Client: The target is a BadM/Rrf2 family transcriptional regulator from Bacillales, with this sequence: MNNSLSIEYALHSVVNLALFPPELPVTVRQLAGFMGLAPSYLSKVFNQLAKAGIVKTSVGSKGGIRLLKSPDEISFYDIFIALNGRSHMFQCSNIRAFAMGYEPAPGMCEVHQAMWEAEEQMFESMKRTKISTITKSVYDKLQPGELEERTAKLRQFMAGV

The starting minibinder is: SNYSKEELKEIADEVYDVIETVDLTKAPDELSDEFWDVAEDVEENGEFDREAFDSIKERLAAL

Here is the predicted structure of the unmutated complex.
């Protein structure tokens, strides 16, 4: 089931995990609270990411989320596929069109072909964009000491939940 | 919704207990999907099917 809101939450979540200190065990519930998201919805997202081998989630009081791949190895496309599978976003509905000679016919009309080509360009862009593309941009914009300050605030937030 | 805020909180806690104690990645896909449908109904619609949830928990425990 494709949901653009779902992919955005997943991308932000994985970027957050990649920016967090690796020694900080963050649960999905804590991450959802940090992000202001519905916890069960994010839990479902992370279940799909775990099935795809992008993260591991551990149950129990000492559980947490771990990335199973480097941010350099996780593309936006990998996350999209984990959530949506390898189906096209646009399907031929086989409708009557002037370009198709006025009759519905099996196959792809010029409009549908154009949509699939646009989809392919989007997927190629997503394959080139790694989680590390985003984290490097964030690191490049930080002031000296700012990462440490943000990390300290995160730890304090985690202690309050 | 048909539930008070306090009732929904208690229901959500029950749902989260399953999330926090059961590795749903190891459940059959159909059972996992049934669980997530229940969880989404609670969070999005304030709706909860107790019989479905209890059945899902029993089937998860039998794995």
């Amino acid at each position: 089931m494709n949901n653009s809101l779902s992919i955005e939450y997943a991308l932000h979540s994985v970027v957050n995990l990649a920016l967090f200190p690796p020694e900080l065990p963050v649960t999905v519930r804590q991450l959802a609270g940090f992000m202001g998201l519905a916890p069960s919805y994010l839990s479902k997202v992370f279940n799909q990411l775990a099935k795809a081998g992008i993260v591991k989630t551990s149950v129990g009081s000492k559980g947490g989320i771990r990335l199973l791949k480097s941010p350099d190895e996780i593309s936006f496309y990998d996350i999209f596929i984990a959530l949506n599978g390898r189906s096209h976003m646009f399907q031929c509905s086989n409708i009557r069109a002037f370009a198709m000679g006025y009759e519905p016919a099996p196959g792809m009309c010029e409009v549908h072909q154009a949509m699939w080509e646009a989809e392919e360009q989007m997927f190629e862009s997503m394959k080139r964009t790694k989680i590390s593309t985003i984290t490097k941009s964030v690191y490049d914009k930080l002031q000296p000491g700012e990462l440490e300050e943000r990390t300290a605030k995160l730890r304090q937030f985690m202690a309050g939940v | 919704s048909n539930y008070s805020k306090e009732e929904l909180k208690e229901i959500a806690d029950e749902v989260y207990d399953v999330i926090e104690t059961v590795d749903l990645t190891k459940a059959p896909d159909e059972l996992s999907d049934e669980f997530w449908d229940v969880a989404e109904d609670v969070e999005e619609n304030g709706e909860f099917d107790r019989e479905a949830f209890d059945s899902i928990k029993e089937r998860l425990a039998a794995l």

Consultant: The structures and binding outcomes here are all in silico predictions rather than measurements.

Client: What happens with Thr25Glu and Ala39Ile in the binder?

Consultant: Predicted binding is weaker, so the start remains the baseline. The binder's loop residue Thr25 rests against target Asn47 and Lys51, with a backbone hydrogen bond to Asn47, while Ala39 in helix 2 only grazes target Ser40. Larger side chains may crowd either spot, but the new design has no reliable placement to inspect.

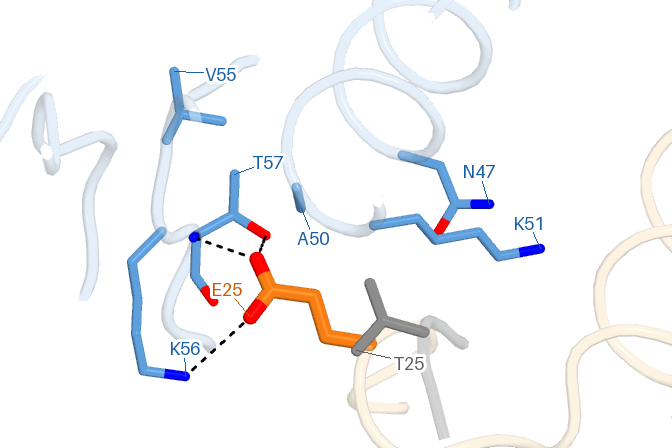
Thr25Glu near target Asn47, Ala50 and Lys51, with the old side chain gray, the new one orange and target residues blue. The close-ups each come from a single predicted structure, whose polar contacts are dashed; the text goes by what most predictions agree on, which may be fewer bonds.

Client: And Ile19Ala with Ser32Lys?

Consultant: That is a predicted loss, with no dependable bound structure. Alanine would remove most of the helix 1 side chain that lies against target Ser43. Lysine would put a positive charge where Ser32 skims target Asn47 and the already positive Lys51. Either could be responsible.

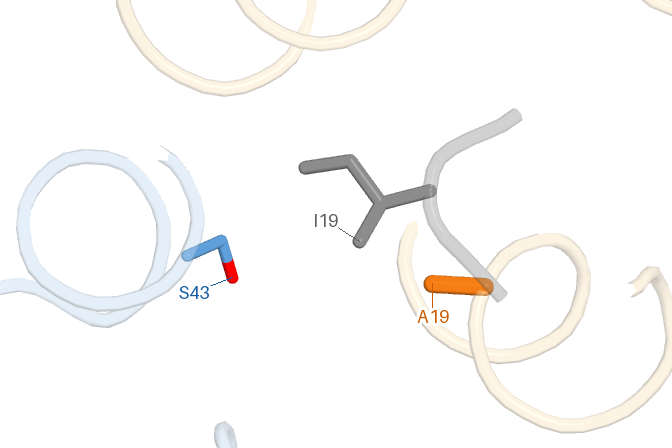
Ile19Ala beside target Ser43.

Client: What about Trp36Phe and Asp41Ala?

Consultant: Predicted binding is stronger, and this design becomes the baseline. Both positions are in helix 2. Phenylalanine covers target Ser43, Lys44 and Asn47 just as tryptophan does, and position 41 has no lasting target contact in either form. The smaller ring may fit better, or alanine may favor the helix, but the contacts cannot say which.

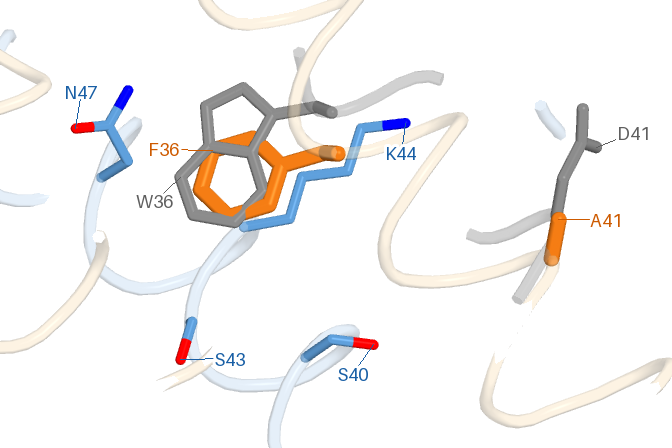
Trp36Phe and Asp41Ala, with target Ser40, Ser43, Lys44 and Asn47.

Client: How do Glu20Phe and Glu40Arg fare?

Consultant: They bring a large predicted loss, and the binder's position becomes uncertain. In the baseline, Glu20 in helix 1 forms a backbone-to-backbone hydrogen bond with target Gly60, and Glu40 brushes target Ser40, Tyr41 and Lys44. Removing two acids and placing arginine near a lysine plausibly suits this positively charged surface poorly.

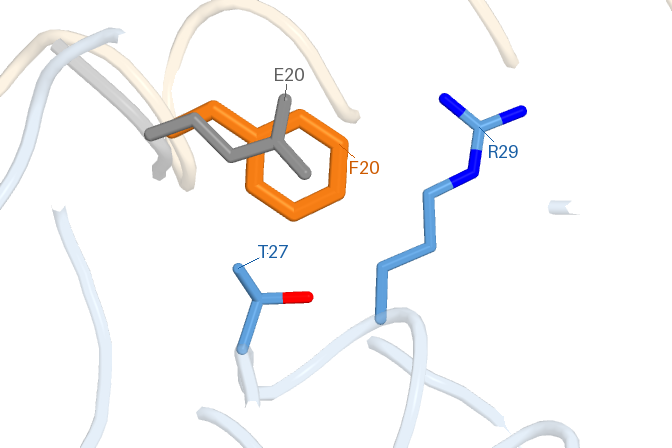
Glu20Phe near target Thr27 and Arg29.

Client: What do Ala27Val and Asp29Phe do?

Consultant: Predicted binding is much weaker. Asp29, early in helix 2, forms a salt bridge with target Lys51, and the loop's Ala27 lightly touches the same lysine. Phenylalanine cannot supply that charge pairing, which is a likely cost, though no trustworthy complex emerges and valine may contribute.

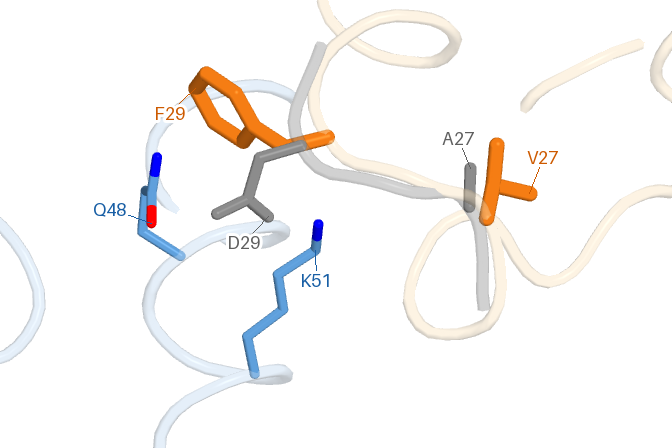
Asp29Phe and Ala27Val, with target Gln48 and Lys51.

Client: And Val22Leu with Phe36Glu?

Consultant: The pair is predicted to be very harmful, leaving no clear binding arrangement. Val22, in the loop, only just reaches target Val59, whereas Phe36 lies across target Ser43, Lys44 and Asn47. Glutamate might seem a good partner for Lys44, but it probably cannot replace the ring's broad surface.

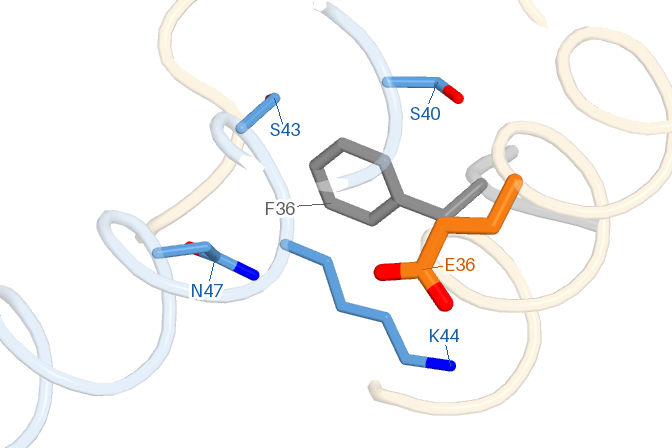
Phe36Glu facing target Ser40, Ser43, Lys44 and Asn47.

Client: What comes of Phe35Leu and Ala52Lys?

Consultant: A large predicted gain, making this design the baseline. Neither position 35 in helix 2 nor position 52 in helix 3 holds a steady target contact, before or after, yet the interface shifts. Binder Tyr16 gains a hydrogen bond to the backbone of target Ser40, and Thr25 settles against target Ala50. Meanwhile, Ile19 loses its packing on target Ser43, and the backbone bonds from Glu20 to target Gly60 and Thr25 to target Asn47 disappear. The effect seems indirect, perhaps through how the binder's helices sit together.

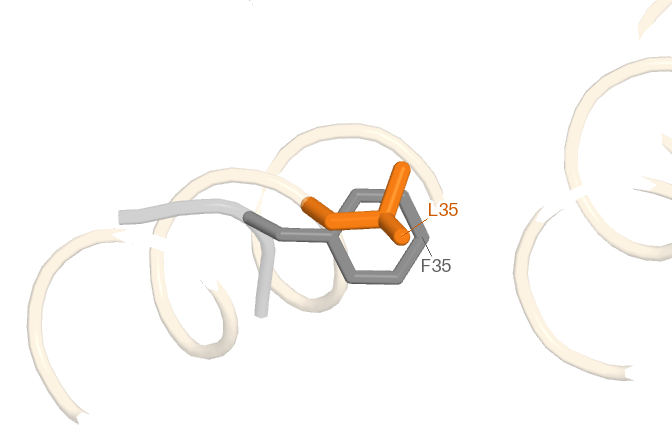
Phe35Leu, with no target residue close enough to be drawn.

Client: How about Pro28Leu and Asp33Asn?

Consultant: Predicted binding is far weaker, and the binder docks differently. Pro28 in the loop skims target Lys51, but Leu28 lies against target Gln121 and Met122 instead. Position 33 loses its faint touch on target Lys44. Proline's rigidity may help shape the loop for the original site, though the lost negative charge could matter too.

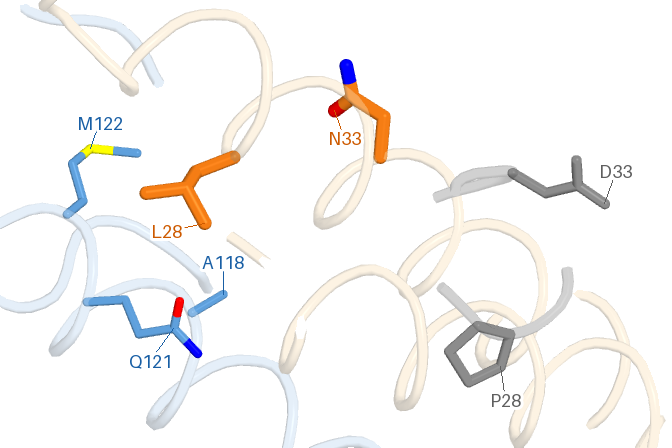
Pro28Leu and Asp33Asn near target Ala118, Gln121 and Met122, with the old binder laid onto the new pose.

Client: What is the result of Ala27Asn and Glu44Asn?

Consultant: A predicted loss. Asn27 keeps alanine's backbone hydrogen bond to target Lys51, position 44 in helix 2 gives up a marginal contact with target Ala38, and binder Asp29 gains a hydrogen bond to target Gln48. These small changes do not explain the outcome.

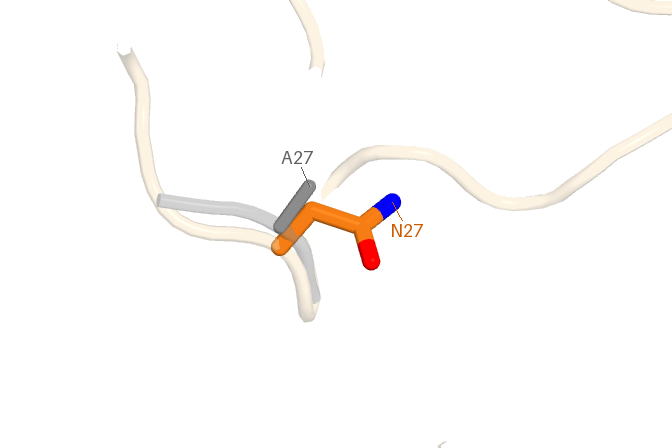
Ala27Asn, with no target residue near enough to be shown.

Client: And Glu40Gln with Glu43Phe?

Consultant: These are predicted to be very harmful. Binder Glu43 sits against target Pro39 and hydrogen-bonds to both the backbone and side chain of target Ser40. Phenylalanine leans on target Ala38 and Pro39 but makes neither bond. Gln40 grazes target Ser40 as glutamate does, so the missing bonds are the likelier cause.

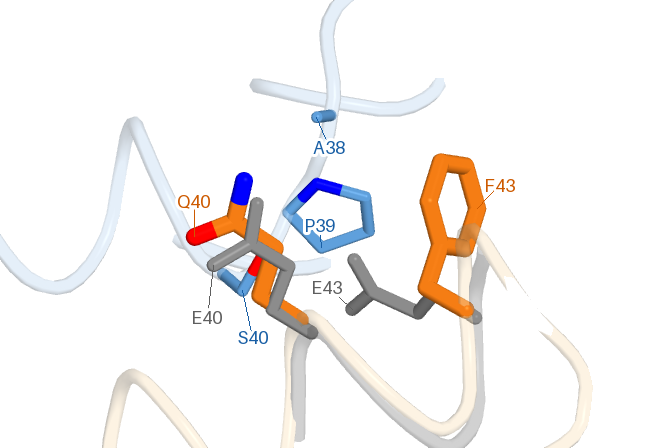
Glu43Phe and Glu40Gln, with target Ala38, Pro39 and Ser40.

Client: What about Phe36Asn and Asp37Val?

Consultant: Predicted binding falls sharply. Asn36 hydrogen-bonds to target Ser43 and still meets Lys44, but no longer covers Asn47. Position 37 makes no steady contact either way. Binder Glu20 and Val22 gain hydrogen bonds to target Thr27, Arg29 and Thr57, while Thr25 and Ala27 lose their hold on target Lys51. Extra polar contacts apparently do not make up for the ring and that grip.

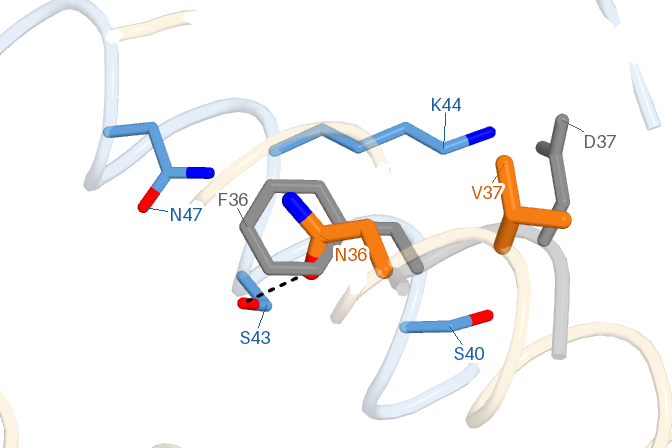
Phe36Asn and Asp37Val, with target Ser43, Lys44 and Asn47.

Client: How does a design with Tyr16Glu and Asp29Gln compare?

Consultant: It shows a large predicted loss. Glu16, in helix 1, retains tyrosine's packing on target Arg29 and Pro39, but hydrogen-bonds to target Ser43 instead of the Ser40 backbone. Gln29 reduces the salt bridge with target Lys51 to a hydrogen bond, and Ala27 loses its bond to that lysine. Binder Asp17 and Glu20 gain salt bridges to target Arg29, which seemingly cannot compensate.

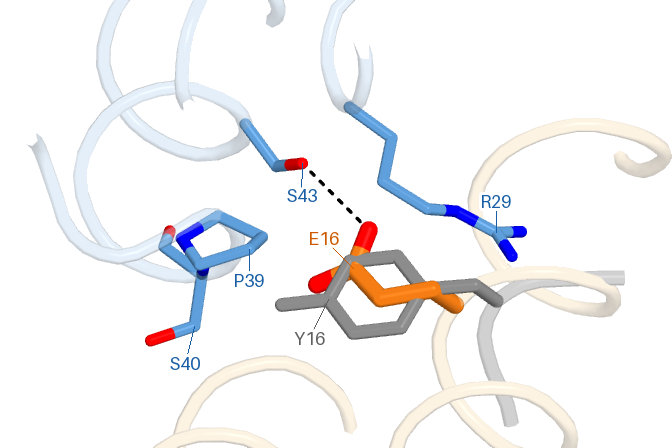
Tyr16Glu among target Arg29, Pro39, Ser40 and Ser43.

Client: What do Thr21Val and Thr25Arg give?

Consultant: Much weaker predicted binding, although binder Glu40 gains a salt bridge to target Lys44. Position 21 brushes target Val59 as before. Arg25 keeps threonine's contact with target Ala50 but loses Lys51, suggesting that a long, positive side chain sits badly beside that lysine.

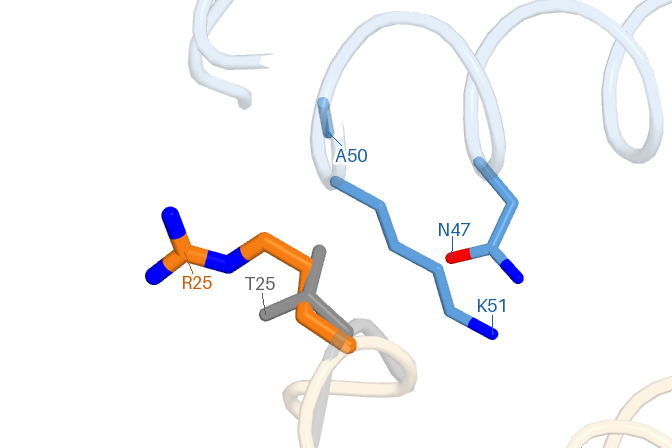
Thr25Arg near target Asn47, Ala50 and Lys51.

Client: And Asp13Thr with Leu24Val?

Consultant: The predicted loss is large. Asp13 in helix 1 forms a salt bridge with target Arg29, which threonine only grazes. Val24, like leucine, lightly touches target Asn47 and Lys51. Binder Asp37 and Glu40 gain salt bridges to target Lys44, so where a charge pair forms may matter more than simply adding pairs.

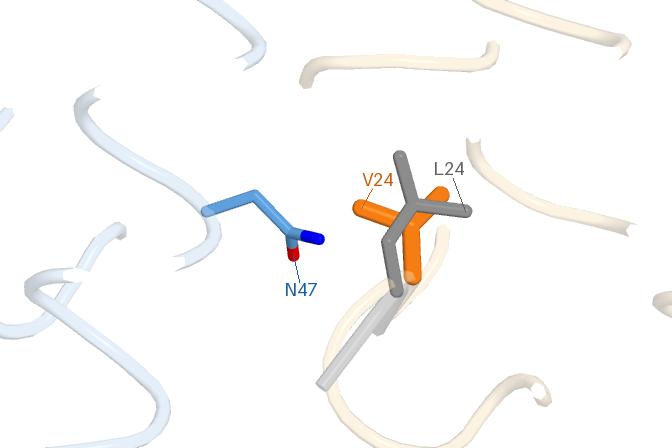
Leu24Val beside target Asn47.

Client: How do Ile19Val and Glu20Leu turn out?

Consultant: They are predicted to be very harmful, and the binder cannot be placed reliably. In the baseline, Ile19 just reaches target Ser43, and Glu20 skirts target Thr27, Arg29, Ser58 and Val59. Such light contacts explain little, though an acid near Arg29 may help even without a steady salt bridge.

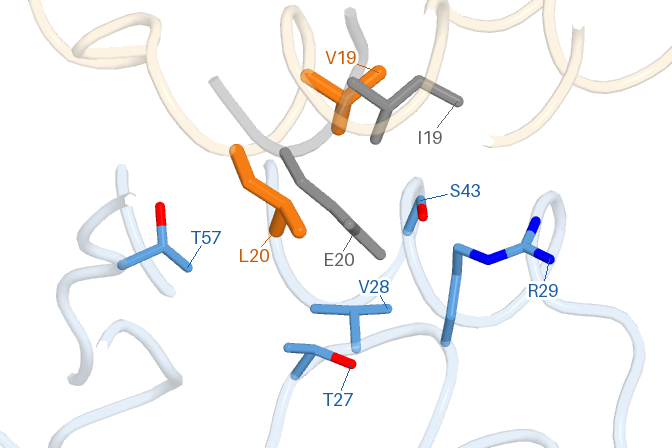
Glu20Leu and Ile19Val, with target Thr27, Arg29, Ser43 and Thr57.

Client: What happens with Glu20Lys and Phe36Met?

Consultant: Predicted binding is far weaker, with no convincing complex. Lysine reverses the charge near target Arg29, and methionine puts a flexible chain in place of the flat ring over target Ser43, Lys44 and Asn47. Both are plausible costs, and this design cannot separate them.

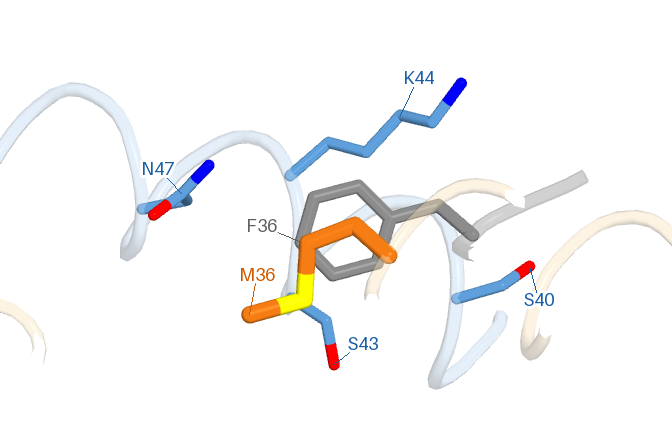
Phe36Met facing target Ser43, Lys44 and Asn47.

Client: And Thr25Ser with Phe36Tyr?

Consultant: Together they are predicted to be harmless, and the baseline stays. Tyr36 covers the same target residues as phenylalanine. Ser25 still lies against target Ala50 and Lys51 and adds a backbone hydrogen bond to Asn47, while Ala27 loses its bond to target Lys51. Keeping a ring and a small hydroxyl side chain seems to preserve the fit.

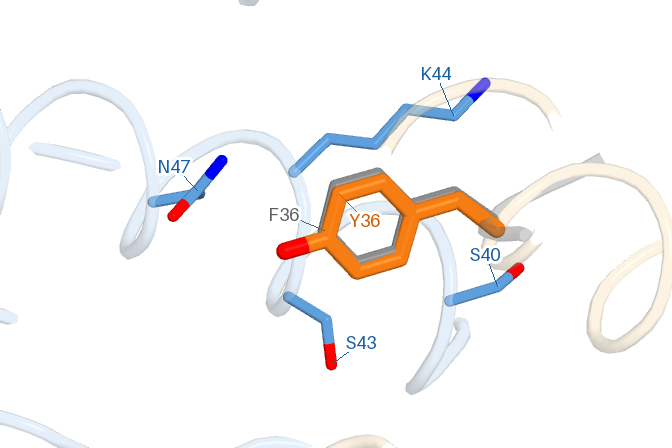
Phe36Tyr against target Ser43, Lys44 and Asn47.

Client: What about Ala12Gly and Asp13Arg?

Consultant: Predicted binding is weaker. Gly12 loses alanine's faint contact with target Arg29, and Arg13 loses aspartate's salt bridge to it. Like charges may repel, and glycine may loosen helix 1. Binder Glu20 picks up a salt bridge to Arg29, perhaps softening the loss.

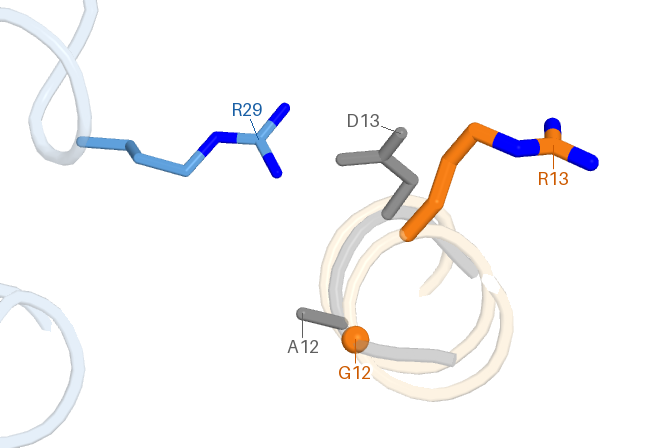
Asp13Arg and Ala12Gly near target Arg29.

Client: Which design is best overall?

Consultant: The baseline carrying Phe35Leu, Trp36Phe, Asp41Ala and Ala52Lys. Its predicted binding is much stronger than the start's, and its interface is modelled with confidence. Its sequence is: SNYSKEELKEIADEVYDVIETVDLTKAPDELSDELFDVAEAVEENGEFDREKFDSIKERLAAL

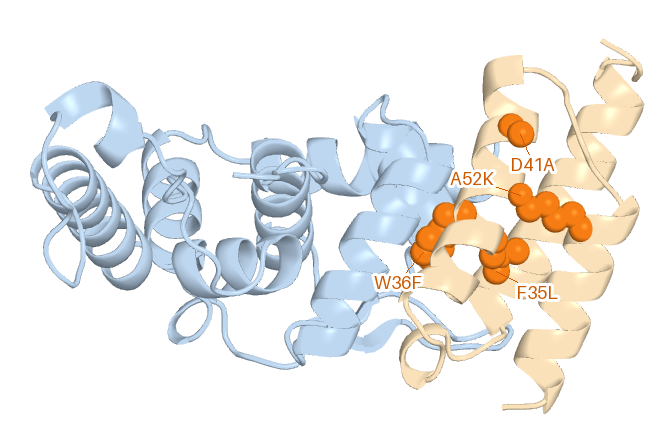
The whole final complex, with the target pale blue, the binder pale orange and side chains that differ from the start as orange spheres.

Client: So what does this target want from a binder?

Consultant: The predictions favor aromatic packing flanked by well-placed acids, though the substitutions come in pairs, so each preference is an inference. Binder position 36 suits a ring over target Ser43, Lys44 and Asn47, and Tyr16 lies on target Arg29 and Pro39 while bonding to the Ser40 backbone. Binder Asp13 pairs with target Arg29, Asp29 pairs with target Lys51, and Glu43 hydrogen-bonds to target Ser40.

In the loop, they favor threonine or serine at 25 against target Ala50 and Lys51, with Ala27 bonding to that lysine through its backbone and Pro28 retained. Binder Ser32 adds a hydrogen bond to target Asn47, and Glu20 seems worth keeping despite its light contacts. Positions without target contacts also deserve attention, as the Leu35 and Lys52 pair shows.

The changes to avoid are removing those rings or acids, enlarging position 25, and placing positive charges beside target Arg29, Lys44 or Lys51.